Mutations in a nanobody designed against a Phenylobacterium MmcQ/YjbR protein

The target was the MmcQ/YjbR family DNA-binding protein from Phenylobacterium: MVTPDNLRHLALLLPETQEGDDHGKPAFLVGKKIFCTLSEEAAVVRLAAEDQHNLLEDGVIEAIPGYWGRKGWTRVHLPAADEARVKTLPRLAWDGVAPKRIPRP

The starting nanobody, numbered sequentially along the chain, was: EVQLVESGGGLVQPGRSLTLSCAASGFTVRYYAMGWYRQAPGKQRELVAAIYAGDIQYADSVKGRFTISRDNAKNSIYLQMNSLRPEDTALYYCAARPLVDEASYWGQGTQVTVSS

Modelled complex:
Amino acid sequence: MVTPDNLRHLALLLPETQEGDDHGKPAFLVGKKIFCTLSEEAAVVRLAAEDQHNLLEDGVIEAIPGYWGRKGWTRVHLPAADEARVKTLPRLAWDGVAPKRIPRP
Amino acid sequence: EVQLVESGGGLVQPGRSLTLSCAASGFTVRYYAMGWYRQAPGKQRELVAAIYAGDIQYADSVKGRFTISRDNAKNSIYLQMNSLRPEDTALYYCAARPLVDEASYWGQGTQVTVSS
Repeated sequence: MVTPDNLRHLALLLPETQEGDDHGKPAFLVGKKIFCTLSEEAAVVRLAAEDQHNLLEDGVIEAIPGYWGRKGWTRVHLPAADEARVKTLPRLAWDGVAPKRIPRP
Repeated sequence: EVQLVESGGGLVQPGRSLTLSCAASGFTVRYYAMGWYRQAPGKQRELVAAIYAGDIQYADSVKGRFTISRDNAKNSIYLQMNSLRPEDTALYYCAARPLVDEASYWGQGTQVTVSS
């Protein structure tokens, strides 16, 4: 199982990523845009439409209901999710919001 | 303690403008889905505008007339209301709503009345 601390570590390796915190819920930003937030059992990531569509899995990786889900916001249930798949999510989310001027690793 | 305090409501003539403000304490507005909701007498509370992480949503009835904004330094959100109509008359609430598994926070509301 991927832990929130594992995902935090992966997010902070991404270029120009900053960490914010609100009541123990880490948030990760690039170019002042949030791309990932973490809680004890879930991650919420903003994915490009194609990535979101390809990664949906009932009960595990689900679009947030309504408008926010249509913008790409996606909830990941960490206890149930495939470890290798979840570890790719911070980079995918970062790619979708990072300014083009930042080289992609 | 979480607190949301709205201000800026009042009585205005149709076609005029108002700016609503919502000051937050006990949490950081930048990290929440922040929004304005309104409730007219005898009607259900409805979304007016919301902002999360740079994404903005408006109700169809206010698009092009209302603008939500966020000032992270003042830990506040605003609603600029232009071209006000009598149908915009309502009690306007500031809210902080999580995307997952947490309670929403609501202010006490500020009254907007649009009348000749």

All structures and effects on binding were computed predictions rather than measurements.

Mutant 1 had serine in place of Tyr52, a nanobody CDR2 residue whose ring lay against the target's Trp68 and Trp73. The predicted interface was worse than that of the parent sequence, at this point the starting design. No reliable binding pose emerged, but serine was presumably too short to cover the two tryptophans.

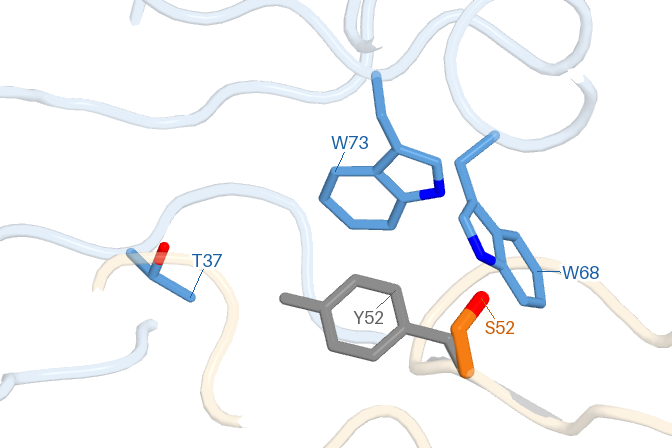
Serine (orange) in place of Tyr52 (gray), overlaid on the parent's pose, with target residues Thr37, Trp68 and Trp73 in blue. Only one of the repeated predictions is pictured each time, with dashes for its possible hydrogen bonds; the text counts only contacts that most of the models share.

Mutant 2 put lysine in place of Ala50 in CDR2, where the methyl group touched the target's Trp68. The mutation was predicted to be unfavorable. The nanobody could not be placed with confidence; a long, charged side chain may have been hard to fit against the indole ring.

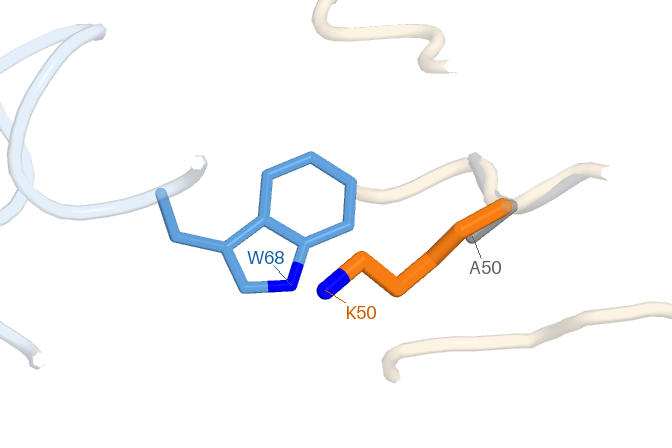
Lysine in place of Ala50, overlaid on the parent's pose beside target Trp68.

Mutant 3 had phenylalanine in place of Leu99, the CDR3 residue nestled among the target's Ile64, Trp68 and Trp73. After this mutation, the predicted affinity was lower. The geometry of the complex was uncertain, but since both residues are hydrophobic, the likely difficulty was the size and rigidity of the ring.

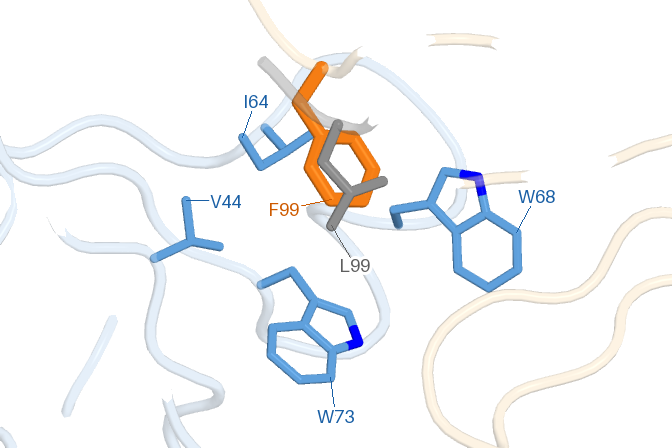
Phenylalanine in place of Leu99, with target Val44, Ile64, Trp68 and Trp73.

Mutant 4 carried tryptophan in place of Tyr31, which reached from CDR1 across the target's Gly20, Asp22, Ala27 and Ile34. The computed effect on affinity was detrimental. There was no dependable pose to inspect, though the result suggested that this surface would not accept just any aromatic ring.

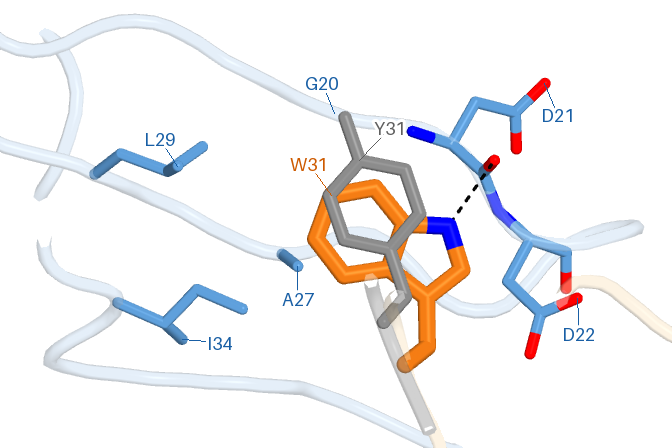
Tryptophan in place of Tyr31, with target Gly20, Asp22, Ala27 and Ile34.

Mutant 5 had glutamine in place of Tyr52, the nanobody's ring against target Trp68 and Trp73. Predicted binding was reduced, and the new contacts could not be assigned. Glutamine reaches farther than serine, but its polar amide was probably a poor substitute for a broad aromatic face.

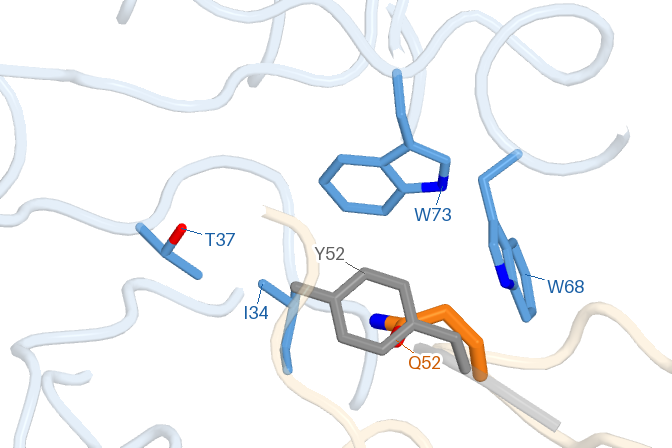
Glutamine in place of Tyr52, with target Ile34, Thr37, Trp68 and Trp73.

Mutant 6 put alanine in place of Tyr31, which covered the target patch formed by Gly20, Asp22, Ala27 and Ile34. The modelled interface was worse than that of the parent sequence. No convincing arrangement was found, plausibly because a methyl group would leave most of that patch bare.

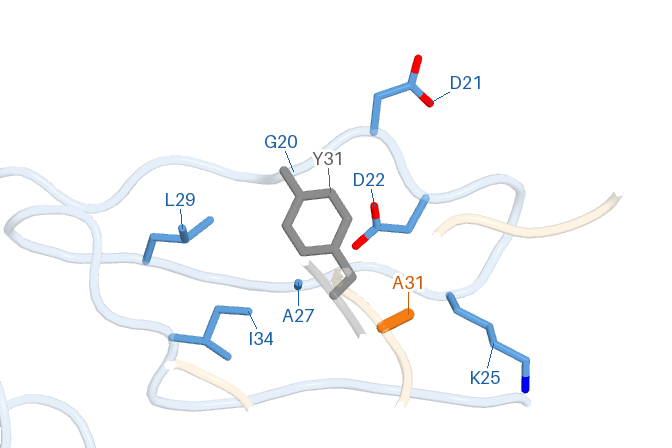
Alanine in place of Tyr31, with target Gly20, Asp22, Ala27 and Ile34.

Mutant 7 had arginine in place of Tyr52, again at the contact with the target's Trp68 and Trp73. The prediction was unfavorable, and the binding mode was left unresolved. Arginine can stack on tryptophan, but its charge and flexibility apparently suited this site less than a neutral ring did.

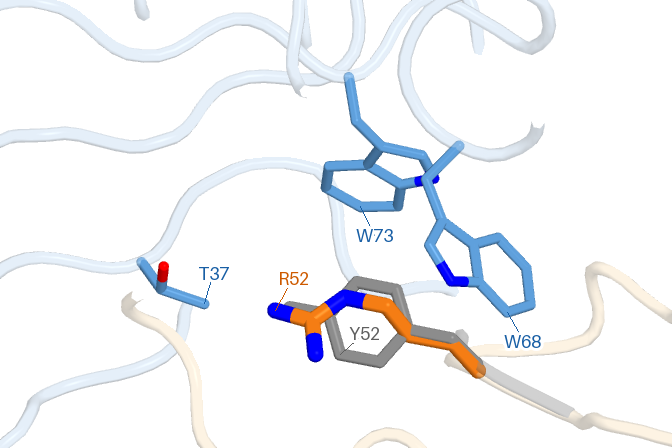
Arginine in place of Tyr52, overlaid on the parent's pose near target Thr37, Trp68 and Trp73.

Mutant 8 carried leucine in place of Gln57, a CDR2 residue resting on the target's Tyr67. The predicted affinity was about the same, so the parent sequence was retained. Leucine leaned on Tyr67 too, suggesting that this contact did not depend on the amide.

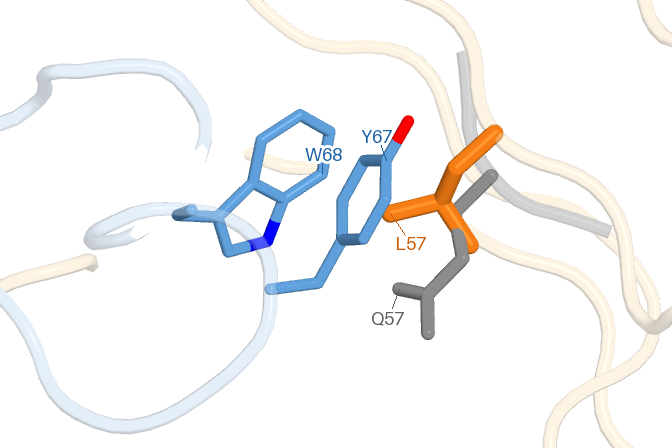
Leucine in place of Gln57, with target Tyr67 and Trp68.

Mutant 9 had glutamate in place of Gly54, a CDR2 residue with no consistent target contact. The computed effect on affinity was beneficial, and this mutant became the parent sequence. Glu54 packed against the target's Lys33, while the nanobody lost the contact of Val100 with target Val44 and the salt bridge from Asp101 to target Arg75. Added contact and a negative charge beside target Lys32 and Lys33 may have outweighed those losses.

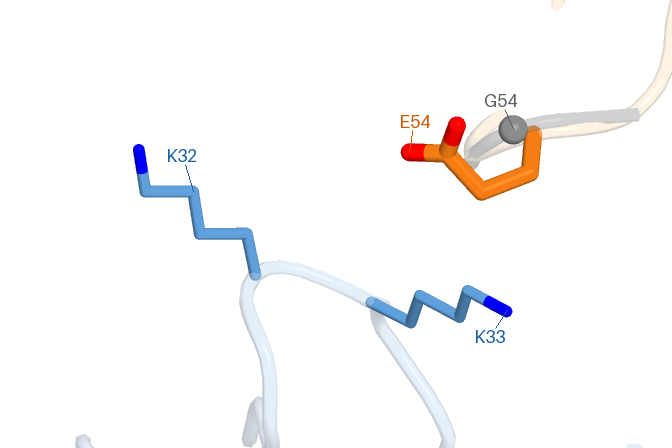
Glutamate in place of Gly54, with target Lys32 and Lys33.

Mutant 10 put arginine in place of Tyr52 in the new parent sequence, where the ring still met target Trp68 and Trp73. Predicted binding was greatly reduced, and no trustworthy pose was obtained. The added negative charge at nanobody position 54 seemingly did nothing to make arginine acceptable.

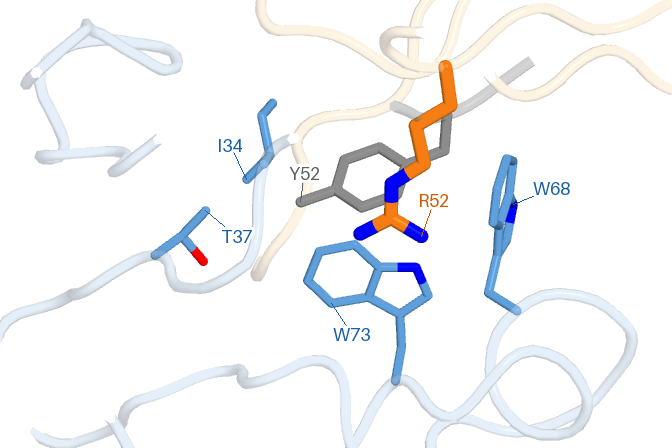
Arginine in place of Tyr52, with target Ile34, Thr37, Trp68 and Trp73.

Mutant 11 had lysine in place of Tyr32, a CDR1 residue that only grazed the target's Asp22. The predicted interface was far better than that of the parent sequence, and the mutation was carried forward with Glu54. The new lysine formed a salt bridge with Asp22, which gave up its hydrogen bonding to the nanobody's Thr28. Elsewhere, Glu54 gained a salt bridge to target Arg46, and Asp101 recovered its bridge to target Arg75. Turning a marginal contact into a charge pair probably drove the gain, perhaps helped by these other bridges.

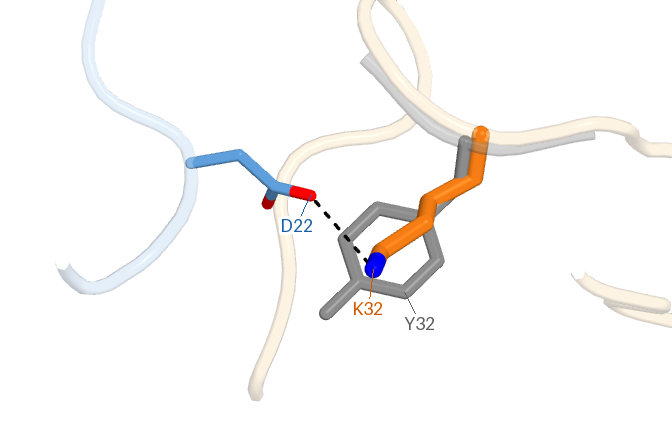
Lysine in place of the nanobody's Tyr32, with target Asp22.

Mutant 12 carried threonine in place of Tyr31, which now touched the target's Asp21 as well as Gly20, Asp22, Ala27 and Ile34. The prediction was strongly unfavorable. The complex was too uncertain to read, but threonine, like alanine, probably could not span the surface that tyrosine covered.

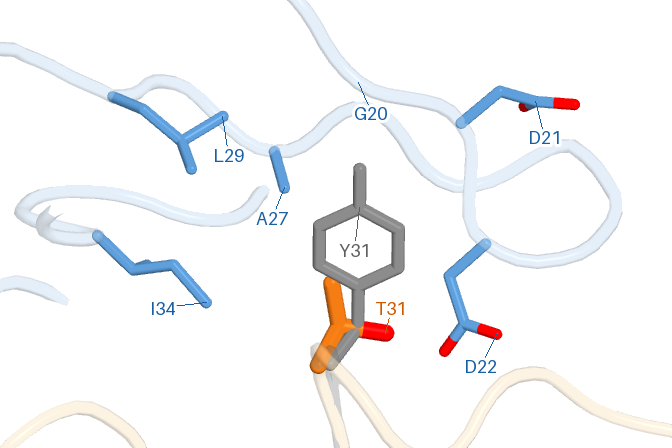
Threonine in place of Tyr31, overlaid on the parent's pose with target Gly20, Asp21, Asp22, Ala27 and Ile34.

Mutant 13 had phenylalanine in place of Tyr52, removing only the hydroxyl from the ring against target Trp68 and Trp73. The expected affinity was about the same, and tyrosine was kept. Phenylalanine held both contacts, implying that the ring was what serine, glutamine and arginine had lacked. The nanobody's Thr28 regained a backbone hydrogen bond to target Asp22, while Gly26 lost its bond to target His23 and Glu54 its bridge to target Arg46.

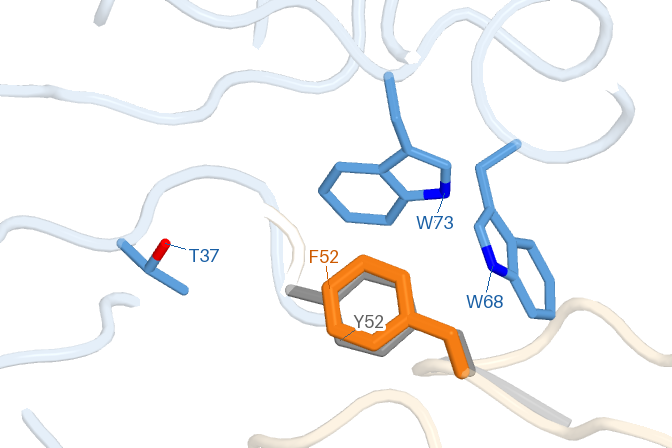
Phenylalanine in place of Tyr52, with target Thr37, Trp68 and Trp73.

Mutant 14 put asparagine in place of Ala50, next to the target's Trp68. Essentially no effect on affinity was predicted, and the parent sequence stood. Asparagine preserved the contact; the nanobody's Tyr31 picked up target Leu29, and Asp101 lost its bridge to target Arg75. Since a modest polar residue was tolerated, the earlier trouble with lysine probably lay in its length or charge.

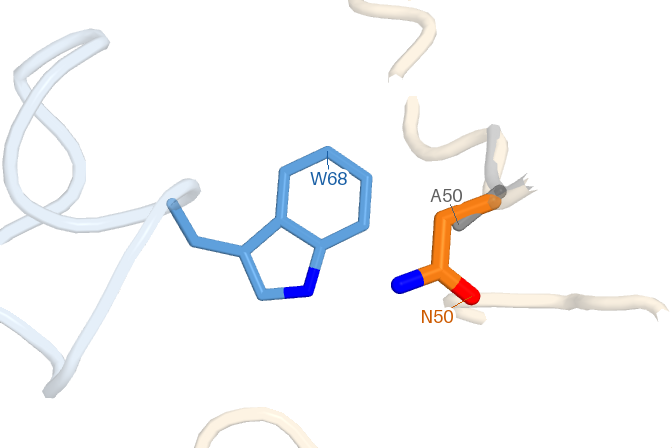
Asparagine in place of Ala50, with target Trp68.

Mutant 15 had tyrosine in place of Val100, a CDR3 residue modelled here against the target's Val44 and Arg75. Predicted binding was reduced. Tyrosine kept both contacts, reached target Ile64 and hydrogen-bonded to target Ser39, while the nanobody's Thr28 and Tyr31 gained contacts of their own. However, Leu99 came away from target Trp73, Gly26 lost its bond to target His23, and Glu54 lost its bridge to target Arg46. The larger ring may have won its local contacts by unsettling more valuable ones.

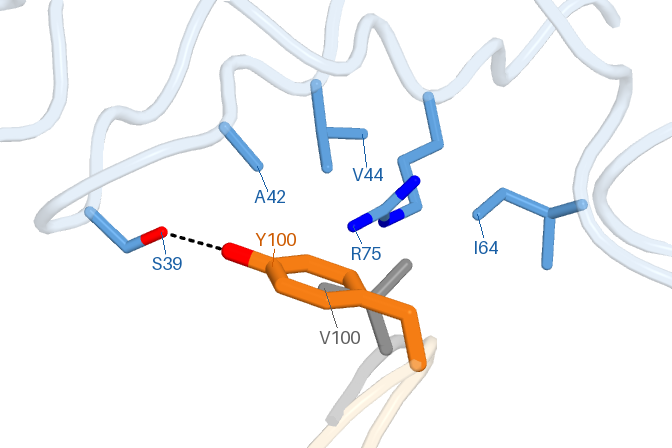
Tyrosine in place of Val100, with target Ser39, Val44, Ile64 and Arg75.

Mutant 16 carried methionine in place of Asp55, a CDR2 residue that formed a salt bridge with the target's Arg46, hydrogen-bonded to its Trp73 and touched its Trp68 and Lys71. The predicted interface was far worse than that of the parent sequence. No well-defined pose remained. Methionine can suit aromatic neighbors, but it presumably could not make up for the carboxylate's charge pairing and hydrogen bond.

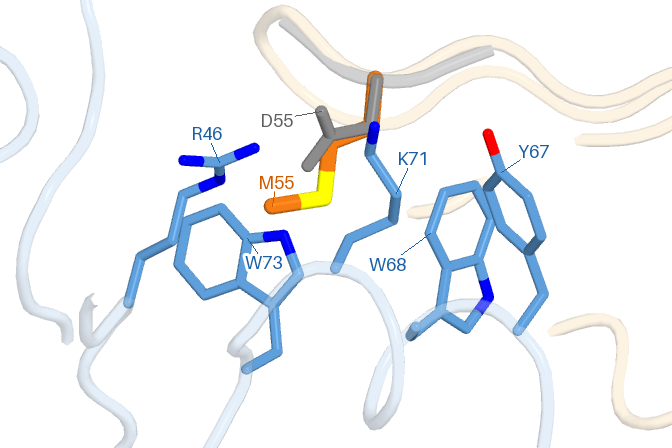
Methionine in place of Asp55, overlaid on the parent's pose with target Arg46, Trp68, Lys71 and Trp73.

Mutant 17 had leucine in place of Phe27, a CDR1 residue in glancing contact with the target's Asp22 and His23. The predicted affinity was higher, and the mutation joined Lys32 and Glu54 in the parent sequence. Leucine merely brushed His23, so the contacts did not explain the gain.

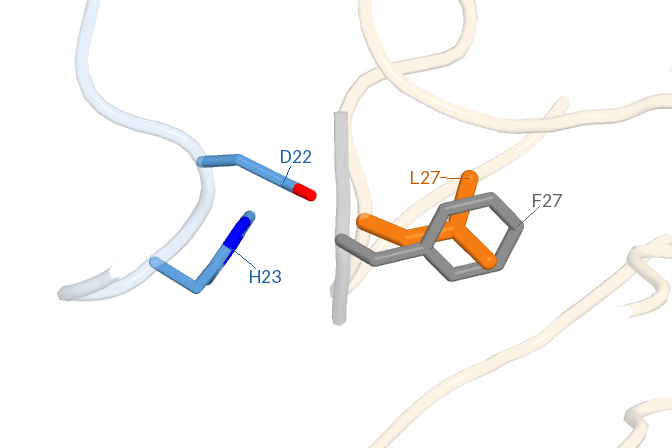
Leucine in place of Phe27, with target Asp22 and His23.

Mutant 18 put threonine in place of Val100, which in this parent sequence rested on the target's Arg75. No appreciable effect on affinity was expected, and valine stayed. Threonine made only faint contact with target Val44, Ile64 and Arg75, suggesting that close packing here contributed little.

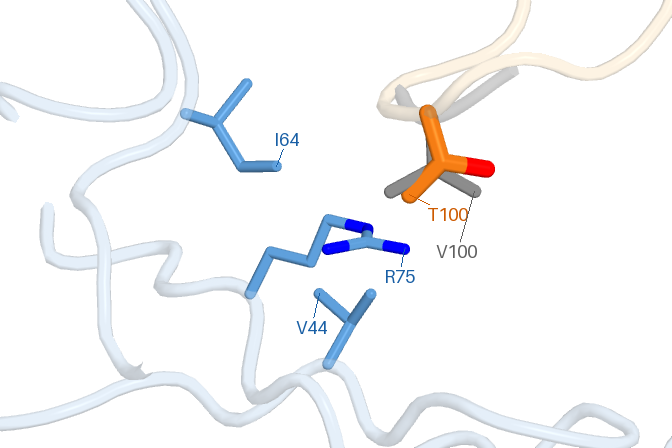
Threonine in place of Val100, with target Val44, Ile64 and Arg75.

The best design was mutant 17, with leucine in place of Phe27, lysine in place of Tyr32 and glutamate in place of Gly54. Its interface was confidently modelled and was predicted to be far better than that of the starting nanobody.

Its sequence was: EVQLVESGGGLVQPGRSLTLSCAASGLTVRYKAMGWYRQAPGKQRELVAAIYAEDIQYADSVKGRFTISRDNAKNSIYLQMNSLRPEDTALYYCAARPLVDEASYWGQGTQVTVSS

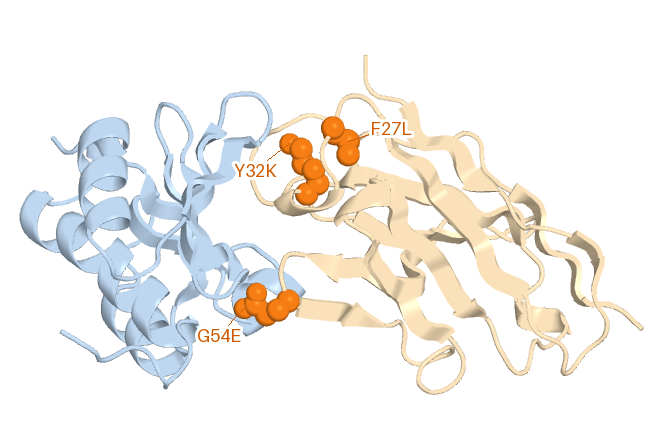
The final complex, with the target in pale blue, the nanobody in pale orange and the side chains that differ from the start as orange spheres.

The predictions favored a binder that covered two patches on this target. Around the target's Trp68 and Trp73, that meant tyrosine or phenylalanine at nanobody position 52 and leucine at 99. On the patch around the target's Asp22, Ala27 and Ile34, it meant tyrosine at 31, which outranked both larger and smaller replacements. They also favored complementary charges: lysine at 32 facing target Asp22, aspartate at 55 facing target Arg46, and glutamate at 54 beside target Lys33 and Arg46. Leucine was preferred to phenylalanine at 27 for reasons that remained unclear.

The nanobody had some latitude at positions 50, 57 and 100, which accepted asparagine, leucine and threonine respectively. The predictions argued against removing the ring at 31 or 52, trading the acid at 55 for a hydrophobic chain, placing lysine at 50, or introducing a bulkier aromatic side chain at 31, 99 or 100.